# Design review: a minibinder for a DUF6985 domain-containing protein

The surface covered by this binder was a stretch of strands and adjoining loops on a DUF6985 domain-containing protein from Gammaproteobacteria. It was rich in acidic side chains, with phenylalanines and a few other nonpolar residues among them. The binder was a helical miniprotein of 64 residues. All structures and binding outcomes here are predictions, with no experimental measurements behind them.

Target sequence: MDVADNIIEQLEKVGNDLEGEVIFPVLGNNVLLTLGLSGTGVVEPAHKESINWLHNNIKNLFPIIEKAVFNYYISVLPDYHLGLEEYAEELMPKIHDPEQVWNHVIDPGVFIFPEEEGGETHIEFECTFDVEHGLRVIFKNGKLIKVGLE

Starting design: MDEFEELFKELRERAYEATSKEEAEEVLEELIELRKRFGWEWLPVRDRQTIRMLMYKLEEFIEK

Modelled complex:
């Protein structure tokens, strides 16, 4: 049984999604995985392909993700410091080593959209400096296409 | 939190059933209000992530 089949068996149907907390290498042992089902209400081959792709590639992709997230963190830091005032140093310190970004960009979840909705894979993180927005890393066709708060 | 769970379940279903821009805009507004009513930072991470996913889907639908 391949990885995707094993993961999908653990998911439960909630509305028009399958979801559950699963293990993804690098991302963690309790990652929320949500598969958006199409109008058919069933898992598509693309869902399985996306799960296997992420599972097999996340280790090699992580340095790219880390650099992209770090660059984004630095780019928005001045704007957030204005709003955070005295909490800025605690919640969003100026960092120099990209790996330090993971102290403030945390708790990843994975959303896989069906092909009729664009077929994207989103890795979304909580941010210590912004509880309303998630920092989202979006992949399509095996390529990183967007990083940003949404 | 039983009240939150019932309201959220209803909104999640309506998000998937929306067939018009007006319906999608209504659900989006109610999701925003749900966050305010129950205090965003008090919600479990899992629920916050799901709400943001639903808002993303609705916003994409509205922009079509």
């Amino acid at each position: 049984m391949d990885v995707a089949d094993n993961i999908i068996e653990q998911l439960e149907k909630v509305g028009n999604d399958l979801e559950g907390e699963v293990i993804f290498p690098v991302l963690g042992n309790n990652v929320l995985l949500t598969l958006g089902l199409s109008g058919t209400g069933v898992v598509e081959p693309a869902h399985k392909e996306s799960i296997n792709w992420l599972h097999n590639n996340i280790k090699n992709l992580f340095p790219i993700i880390e650099k992209a997230v770090f660059n984004y963190y630095i780019s928005v830091l001045p704007d957030y410091h204005l709003g955070l005032e005295e909490y800025a140093e605690e919640l969003m310190p100026k960092i120099h080593d990209p790996e330090q970004v993971w102290n403030h960009v945390i708790d990843p979840g994975v959303f896989i959209f069906p092909e009729e909705e664009g077929g994207e894979t989103h890795i979304e993180f909580e941010c210590t400096f912004d509880v309303e927005h998630g920092l989202r890393v979006i992949f399509k066709n095996g390529k990183l296409i967007k990083v940003g708060l949404e | 939190m039983d009240e939150f769970e019932e309201l959220f379940k209803e909104l999640r279903e309506r998000a998937y059933e929306a067939t018009s821009k007006e319906e999608a805009e209504e659900v989006l507004e109610e999701l925003i209000e749900l966050r305010k009513r129950f205090g965003w930072e008090w919600l479990p991470v899992r629920d916050r992530q799901t709400i943001r996913m639903l808002m993303y889907k609705l916003e994409e639908f509205i922009e079509k």

At the start, the binder's third helix supplied most of the interface. Its Arg46, Arg48, Arg52 and Lys57 formed salt bridges, while its Gln49, Met53 and Tyr56 lay against the patch formed by target Phe111 and Phe113. Binder Arg12 and Tyr16 reached the target from the first helix, and Trp40 from a loop. Each step modified the running best, initially the starting design.

## Step 1: R52N, Y56V

Once R52N and Y56V were in the sequence, predicted affinity was far lower. In the third helix, binder Arg52 had bridged to target Glu124 and Glu126, and binder Tyr56 had hydrogen-bonded to target Glu120 while resting on Phe113, His122 and Arg136. The variant could not be placed reliably, plausibly because asparagine lacked the charge and valine the ring and hydroxyl.

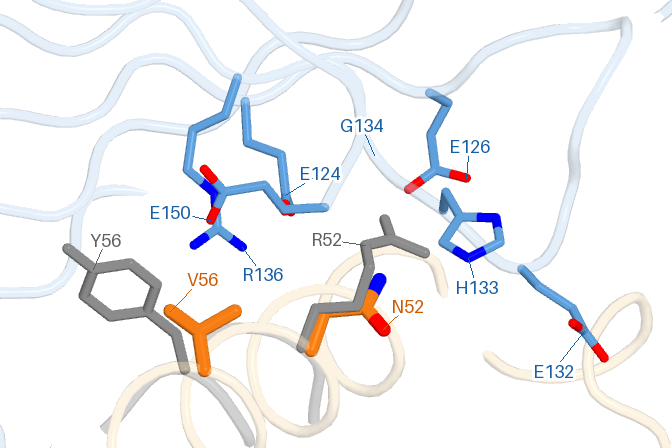
R52N and Y56V laid onto the earlier pose near target Glu124, Glu126 and Arg136, with old side chains gray, new ones orange and target residues blue. Only one of the repeated predictions is pictured each time, with dashes for its possible hydrogen bonds; the discussion ignores those that don't recur across predictions.

## Step 2: R52A, M53I, Y56L, K57E

As I read the prediction, R52A, M53I, Y56L and K57E were a large loss for binding, and no dependable complex emerged. Besides changing positions 52 and 56 again, the set replaced binder Met53, which had covered target Phe111 and Phe113. It also put an acid where binder Lys57 had paired with target Glu117, which may have turned attraction into repulsion.

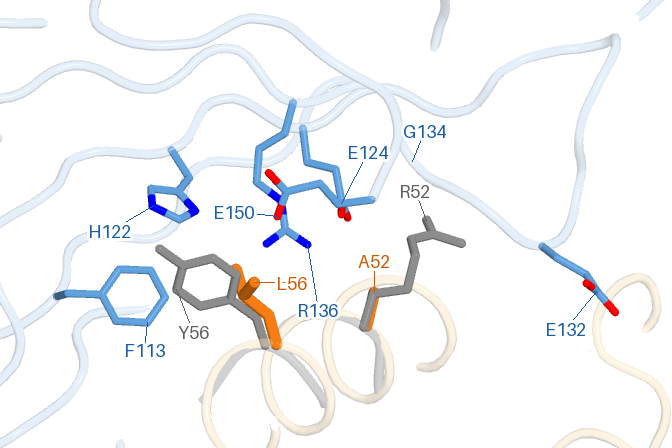
R52A and Y56L overlaid on the earlier pose, with target Phe113, His122 and Glu124.

## Step 3: R12Y, L31F, W40F, K57R

Computed for R12Y, L31F, W40F and K57R: much weaker binding, with the binder's placement uncertain. Tyrosine could not reproduce the salt bridges from binder Arg12 to target Asp17 and Glu19. Binder Leu31, in the second helix, had no consistent target contact, so a ring there might have disturbed the binder's own packing. Binder Trp40 and Lys57 had engaged target Val131 and Glu117 respectively, and this step could not apportion the loss.

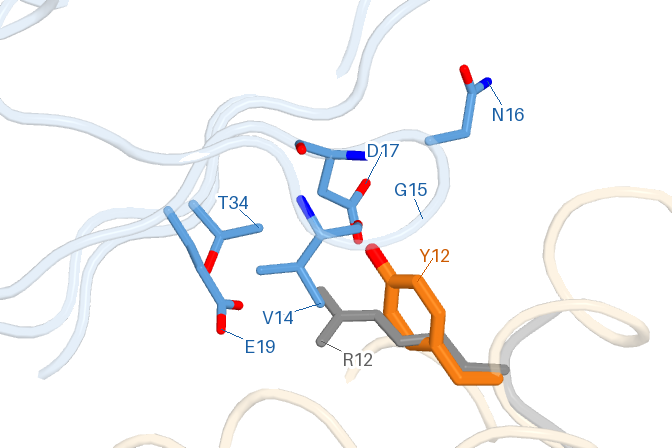
R12Y on the earlier pose, beside target Val14, Asp17 and Glu19.

## Step 4: Q49L, R52M

The model said Q49L and R52M greatly weakened the interface, and it found no convincing arrangement for the pair of proteins. Binder Gln49 had hydrogen-bonded to the backbone of target Asp107, one helical turn from binder Arg52. Both replacements were nonpolar, which probably left that backbone and the nearby target acids short of partners.

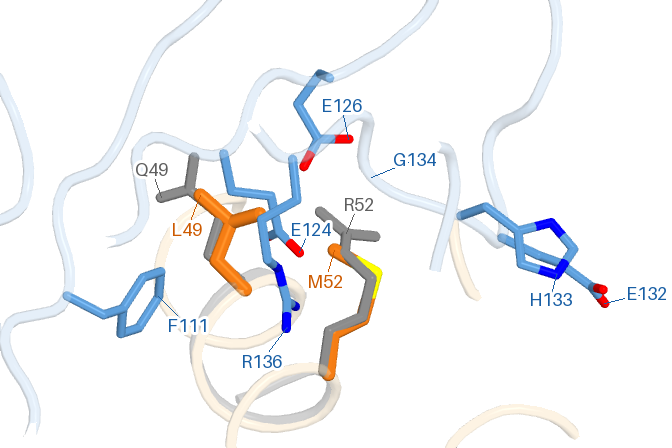
R52M and Q49L superimposed on the earlier pose, with target Phe111, Glu124 and Glu126.

## Step 5: R52L, Y56N

The substitution set R52L and Y56N was predicted to underperform the running best by a wide margin, with no trustworthy pose. Leucine offered bulk but no charge to target Glu124 and Glu126. Asparagine was polar, but likely too short to reach target Glu120 as the tyrosine had. The starting design remained the running best.

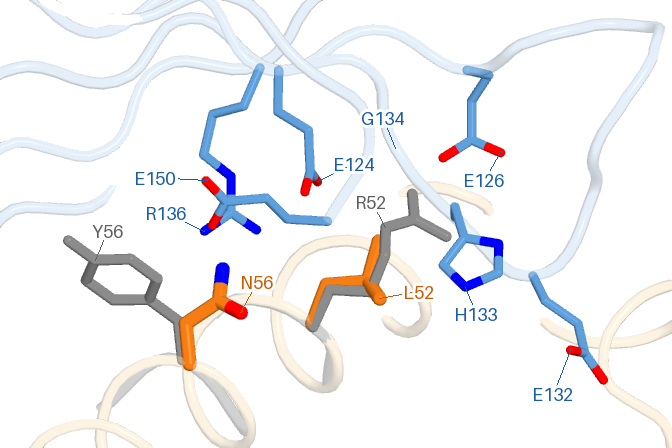
R52L and Y56N set on the earlier pose, near target Glu124, Glu126 and Arg136.

## Step 6: Y16S, R35K, V45K, Q49K

With Y16S, R35K, V45K and Q49K in the sequence, predicted affinity was far higher. Binder Lys49 kept the glutamine's hydrogen bond to the backbone of target Asp107. It added salt bridges to target Glu124 and Glu126, a bond to the Glu124 backbone, and packing against Leu32 and Gly109. A turn away, binder Lys45 retained the valine's contact with target Glu126 and paired with Asp107.

In the second helix, binder Lys35 formed a salt bridge with target Glu132, which the arginine had only grazed. Binder Ser16 gave up the tyrosine's hydrogen bond to target Asp17 and scarcely reached Asn16. The new charge pairs probably outweighed that loss, though no substitution was tested alone. All four were carried forward in the new running best.

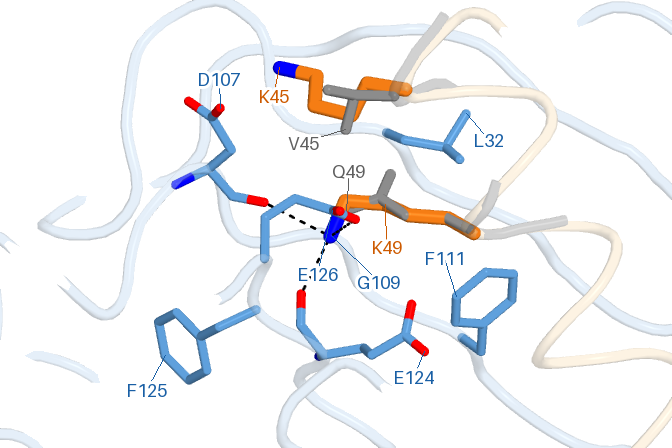
Q49K and V45K with target Leu32, Asp107, Glu124 and Glu126.

## Step 7: E6R, K49H

To my eye, E6R with K49H was a large loss for predicted binding. Binder His49 still touched target Leu32 and Gly109 and hydrogen-bonded to Glu124, but the lysine's salt bridges and backbone bonds were gone. Binder position 6, in the first helix, had no lasting target contact before or after. The shorter, mostly neutral histidine was therefore the likelier cause.

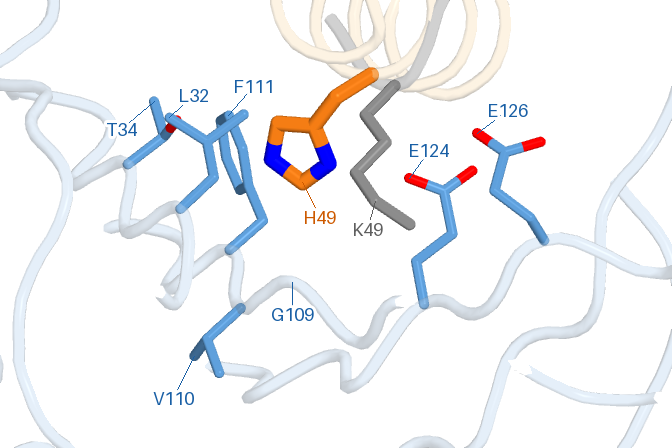
K49H among target Leu32, Gly109, Glu124 and Glu126.

## Step 8: R48S, K49L, R52K, Y56H

The computation for R48S, K49L, R52K and Y56H gave much weaker binding and no reliable geometry. Binder Arg48, Lys49 and Arg52 had all formed salt bridges with target Glu126, and only position 52 stayed positive. Even there, lysine probably could not match the arginine's hydrogen bonds to the backbone of target Val131 and Glu132. Histidine also shortened the reach from binder position 56 toward target Glu120.

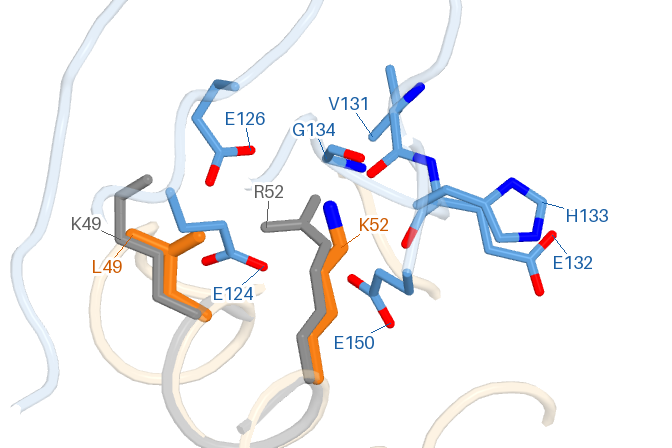
K49L and R52K laid onto the earlier pose, with target Glu124, Glu126, Val131 and Glu132.

## Step 9: K35F, E41K, R46A, K57Y

According to the model, K35F, E41K, R46A and K57Y severely weakened the interface, leaving the pose unresolved. Binder Lys35, Arg46 and Lys57 had paired with target Glu132, Glu19 and Glu117 respectively, and each lost its charge. A new lysine at binder loop position 41, where the glutamate had only brushed target Val131, apparently did not compensate.

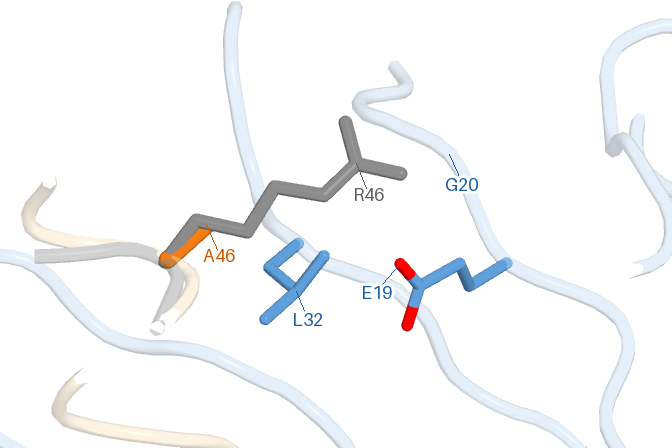
R46A on the earlier pose, beside target Glu19, Gly20 and Leu32.

## Step 10: W40Y, R46W, Y56Q, K57E

The set W40Y, R46W, Y56Q and K57E stood far below the running best in predicted binding and could not be positioned with confidence. Binder Trp40 had hydrogen-bonded to the backbone of target Val131. The other substitutions removed the positive partners of target Glu19 and Glu117 and the ring lying against target His122. Any of these could have contributed.

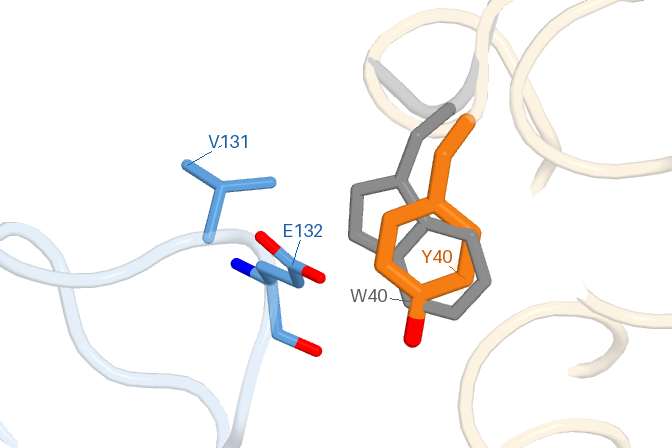
W40Y overlaid on the earlier pose, next to target Val131 and Glu132.

## Step 11: R12F, W40V, K45Y, R52Y

Once R12F, W40V, K45Y and R52Y were introduced, expected affinity fell sharply, and no binding mode was well supported. Aromatic rings replaced the binder's partners for target Asp17, Glu19 and Asp107, along with the arginine at Glu124, while valine shrank the loop residue facing target Val131. Ring bulk seemed a poor exchange for charge on this surface.

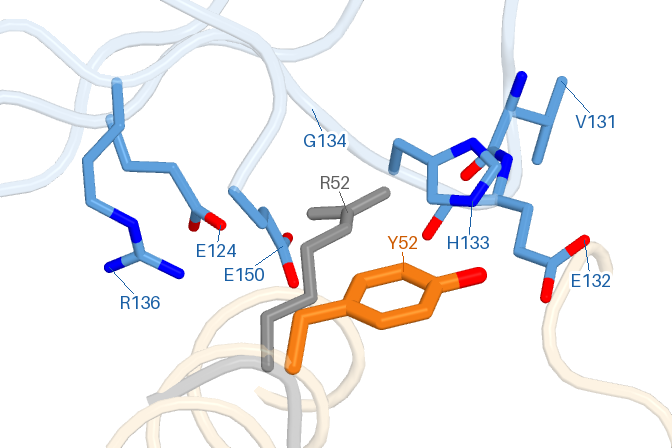
R52Y placed on the earlier pose, with target Glu124, Glu132, His133 and Arg136.

## Step 12: W40F, K57R

The way I saw it, W40F with K57R was a gain for predicted binding. Binder Arg57 kept the lysine's contacts with target Glu117 and Phe113 and added a salt bridge to Asp17, perhaps because its longer, broader side chain could span both acids. In the loop, binder Phe40 stayed against target Glu132 but lost the tryptophan's contacts with Val131. Elsewhere, binder Arg52 stopped packing against target Gly134, and binder Glu59 came near the like-charged target Glu150.

The added bridge was a plausible explanation, but neither substitution was isolated. Both were carried forward in the new running best. Their presence in step 3 suggested that R12Y or L31F had driven that loss, although the background differed.

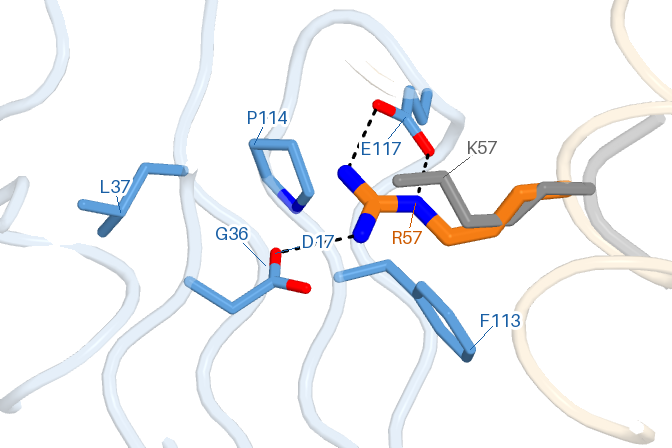
K57R with target Asp17, Phe113 and Glu117.

## Step 13: R46Q, K49H

Computed for R46Q and K49H: far weaker binding to the target. Binder Gln46 remained against target Leu32 but lost the salt bridge to Glu19. Binder His49 touched target Leu32 and Phe111 and hydrogen-bonded to Glu124, without the lysine's ionic pairing to Glu124 and Glu126. As in step 7, retaining some packing seemed insufficient once the charge was gone.

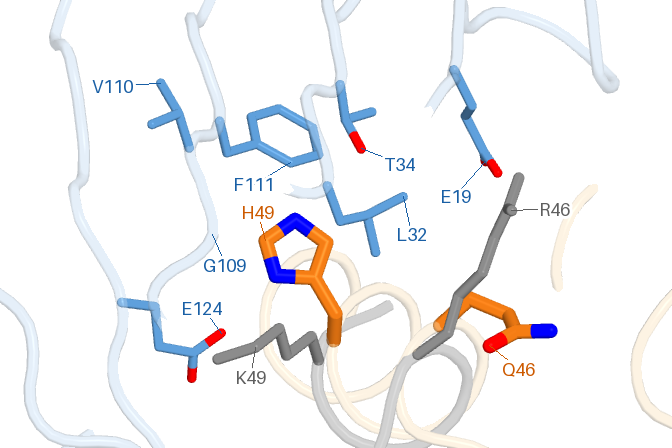
K49H and R46Q near target Glu19, Leu32, Phe111 and Glu124.

## Step 14: R12K, K35R

The model indicated that R12K and K35R weakened the interface, though less drastically than the earlier losses. Binder Arg35 kept the salt bridge to target Glu132 and also packed against it. Binder Lys12, however, only skimmed target Val14 and no longer paired with Asp17 or Glu19. This pointed to position 12, where arginine's reach and shape appeared to matter beyond its charge.

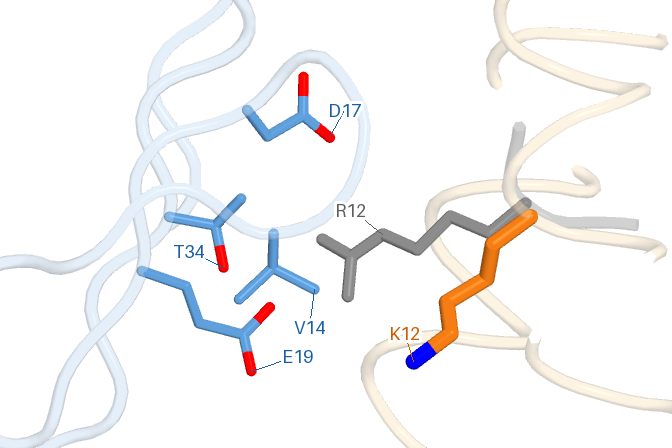
R12K beside target Val14, Asp17, Glu19 and Thr34.

## Step 15: R48Y, R52E

For the substitution set R48Y and R52E, the predicted standing was far behind the running best, with no credible complex. Both binder arginines had bridged to target Glu126, and binder Arg52 also to target Glu124. Tyrosine removed one positive charge and glutamate reversed the other, probably setting acid against acid.

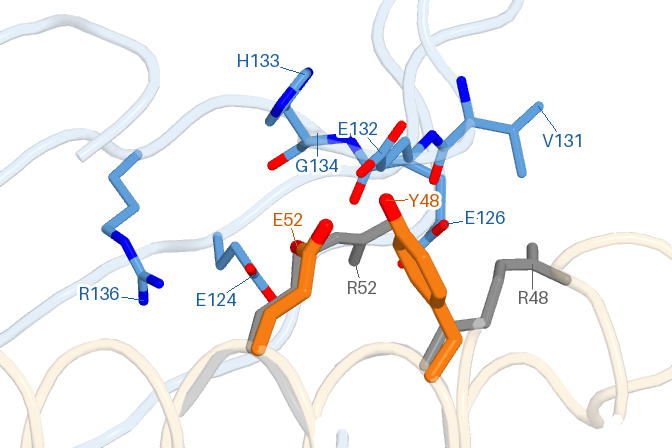
R52E and R48Y laid over the earlier pose, with target Glu124, Glu126 and Val131.

## Step 16: K45E, R48A, R52F, K64H

After K45E, R48A, R52F and K64H entered the sequence, modelled affinity was much lower and the binder's orientation was in doubt. The third helix lost much of the positive charge facing target Asp107, Glu124 and Glu126, and gained an acid. That seemed more consequential than changing the binder's terminal Lys64, which had made only glancing contact with target Glu116 and Glu117.

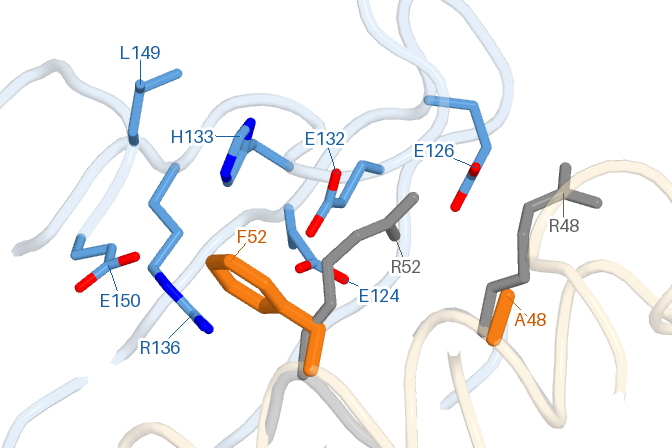
R52F and R48A on the earlier pose, near target Glu124, Glu126 and His133.

## Step 17: R12Y, R46F, K49H, R57I

I read R12Y, R46F, K49H and R57I as a heavy loss for predicted binding, and no pose was dependable. The replaced binder residues had together formed salt bridges with target Asp17, Glu19, Glu117, Glu124 and Glu126. Their largely neutral replacements might have suited the neighboring nonpolar residues, but presumably could not satisfy those acids.

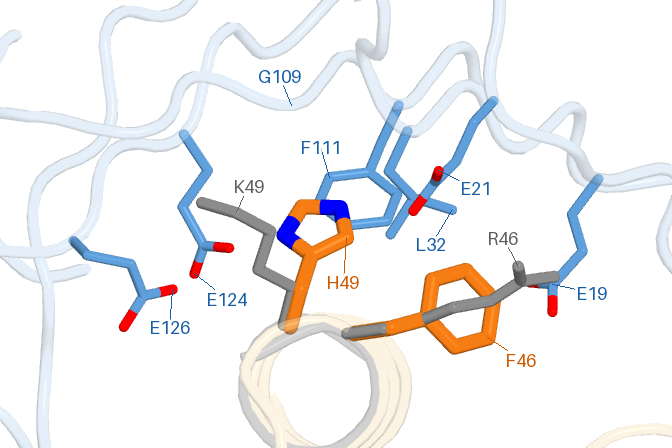
K49H and R46F superimposed on the earlier pose, with target Glu19, Leu32, Glu124 and Glu126.

## Step 18: E41A, K64L

The computed result for E41A and K64L was much weaker binding, although both binder positions had been marginal to the interface. Binder Ala41 now lay against target Phe111 and Phe113 and made a backbone hydrogen bond with Arg136, whereas the glutamate had been beside target Val131. Binder Leu64 made no persistent contact. Binder Arg52 lost its packing against target Glu124 and its bond to the His133 backbone, and binder Tyr56 left target Arg136. The binder appeared to have shifted, but the original contacts did not explain why.

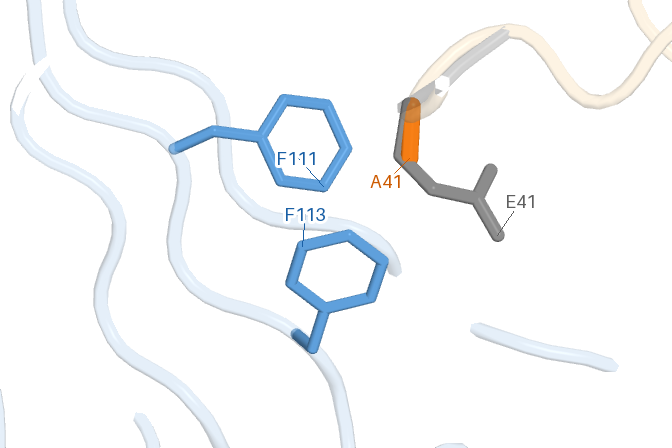
E41A with target Phe111 and Phe113, the old binder laid onto the new pose.

## Step 19: S16Y, F40W, K45V, K49Q

The model said S16Y, F40W, K45V and K49Q weakened the interface greatly, leaving no reliable placement. All four restored starting residues. Losing the salt bridges from binder Lys45 and Lys49 to target Asp107, Glu124 and Glu126 was the likeliest reason, in keeping with step 6, although the restored aromatic residues could not be excluded.

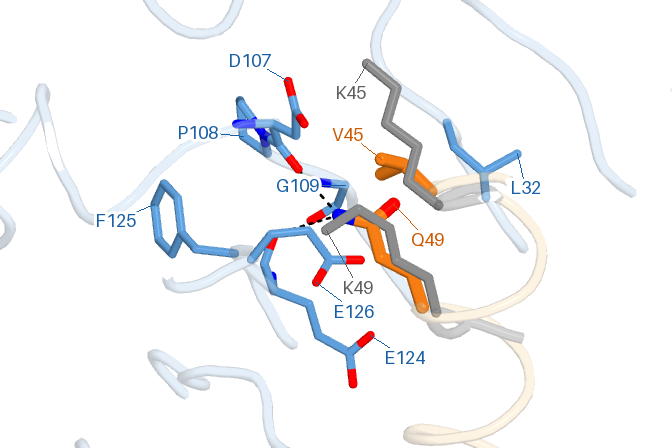
K49Q and K45V with target Leu32, Asp107, Glu124 and Glu126.

## The final design

The overall best was the design from step 12, which carried Y16S, R35K, W40F, V45K, Q49K and K57R. It was predicted to bind far better than the start, with a confidently modelled interface.

Final sequence: MDEFEELFKELRERASEATSKEEAEEVLEELIELKKRFGFEWLPKRDRKTIRMLMYRLEEFIEK

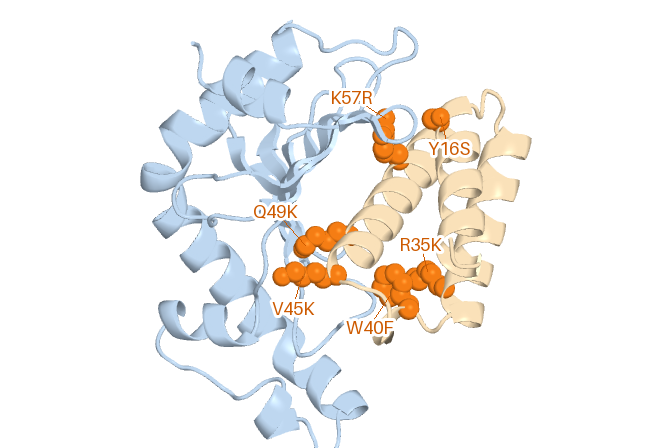
The whole final complex, with the target pale blue, the binder pale orange and side chains that differ from the start as orange spheres.

## What this target wants from a binder

The predictions favored a helix presenting long, positive side chains to target Asp107, Glu124 and Glu126: lysines at binder positions 45 and 49, and arginines at 48 and 52. Every variant that replaced binder Lys49 or Arg52 fared far worse, though always alongside other substitutions. Around that center, they favored arginines at binder positions 12, 46 and 57 for target Asp17, Glu19 and Glu117, and a positive residue at binder position 35 for target Glu132.

Packing complemented the charges. Binder Met53 covered target Phe111 and Phe113, binder Phe40 lay against target Glu132, and binder Tyr56 offered its ring to target His122 and Arg136 and a hydrogen bond to Glu120.

The predictions disfavored sets that put neutral or acidic residues at the salt-bridging positions or smaller side chains at binder position 56. They also argued against assuming that lysine could stand in for arginine, particularly at binder position 12, or that peripheral binder residues such as Glu41 and Lys64 were free to change.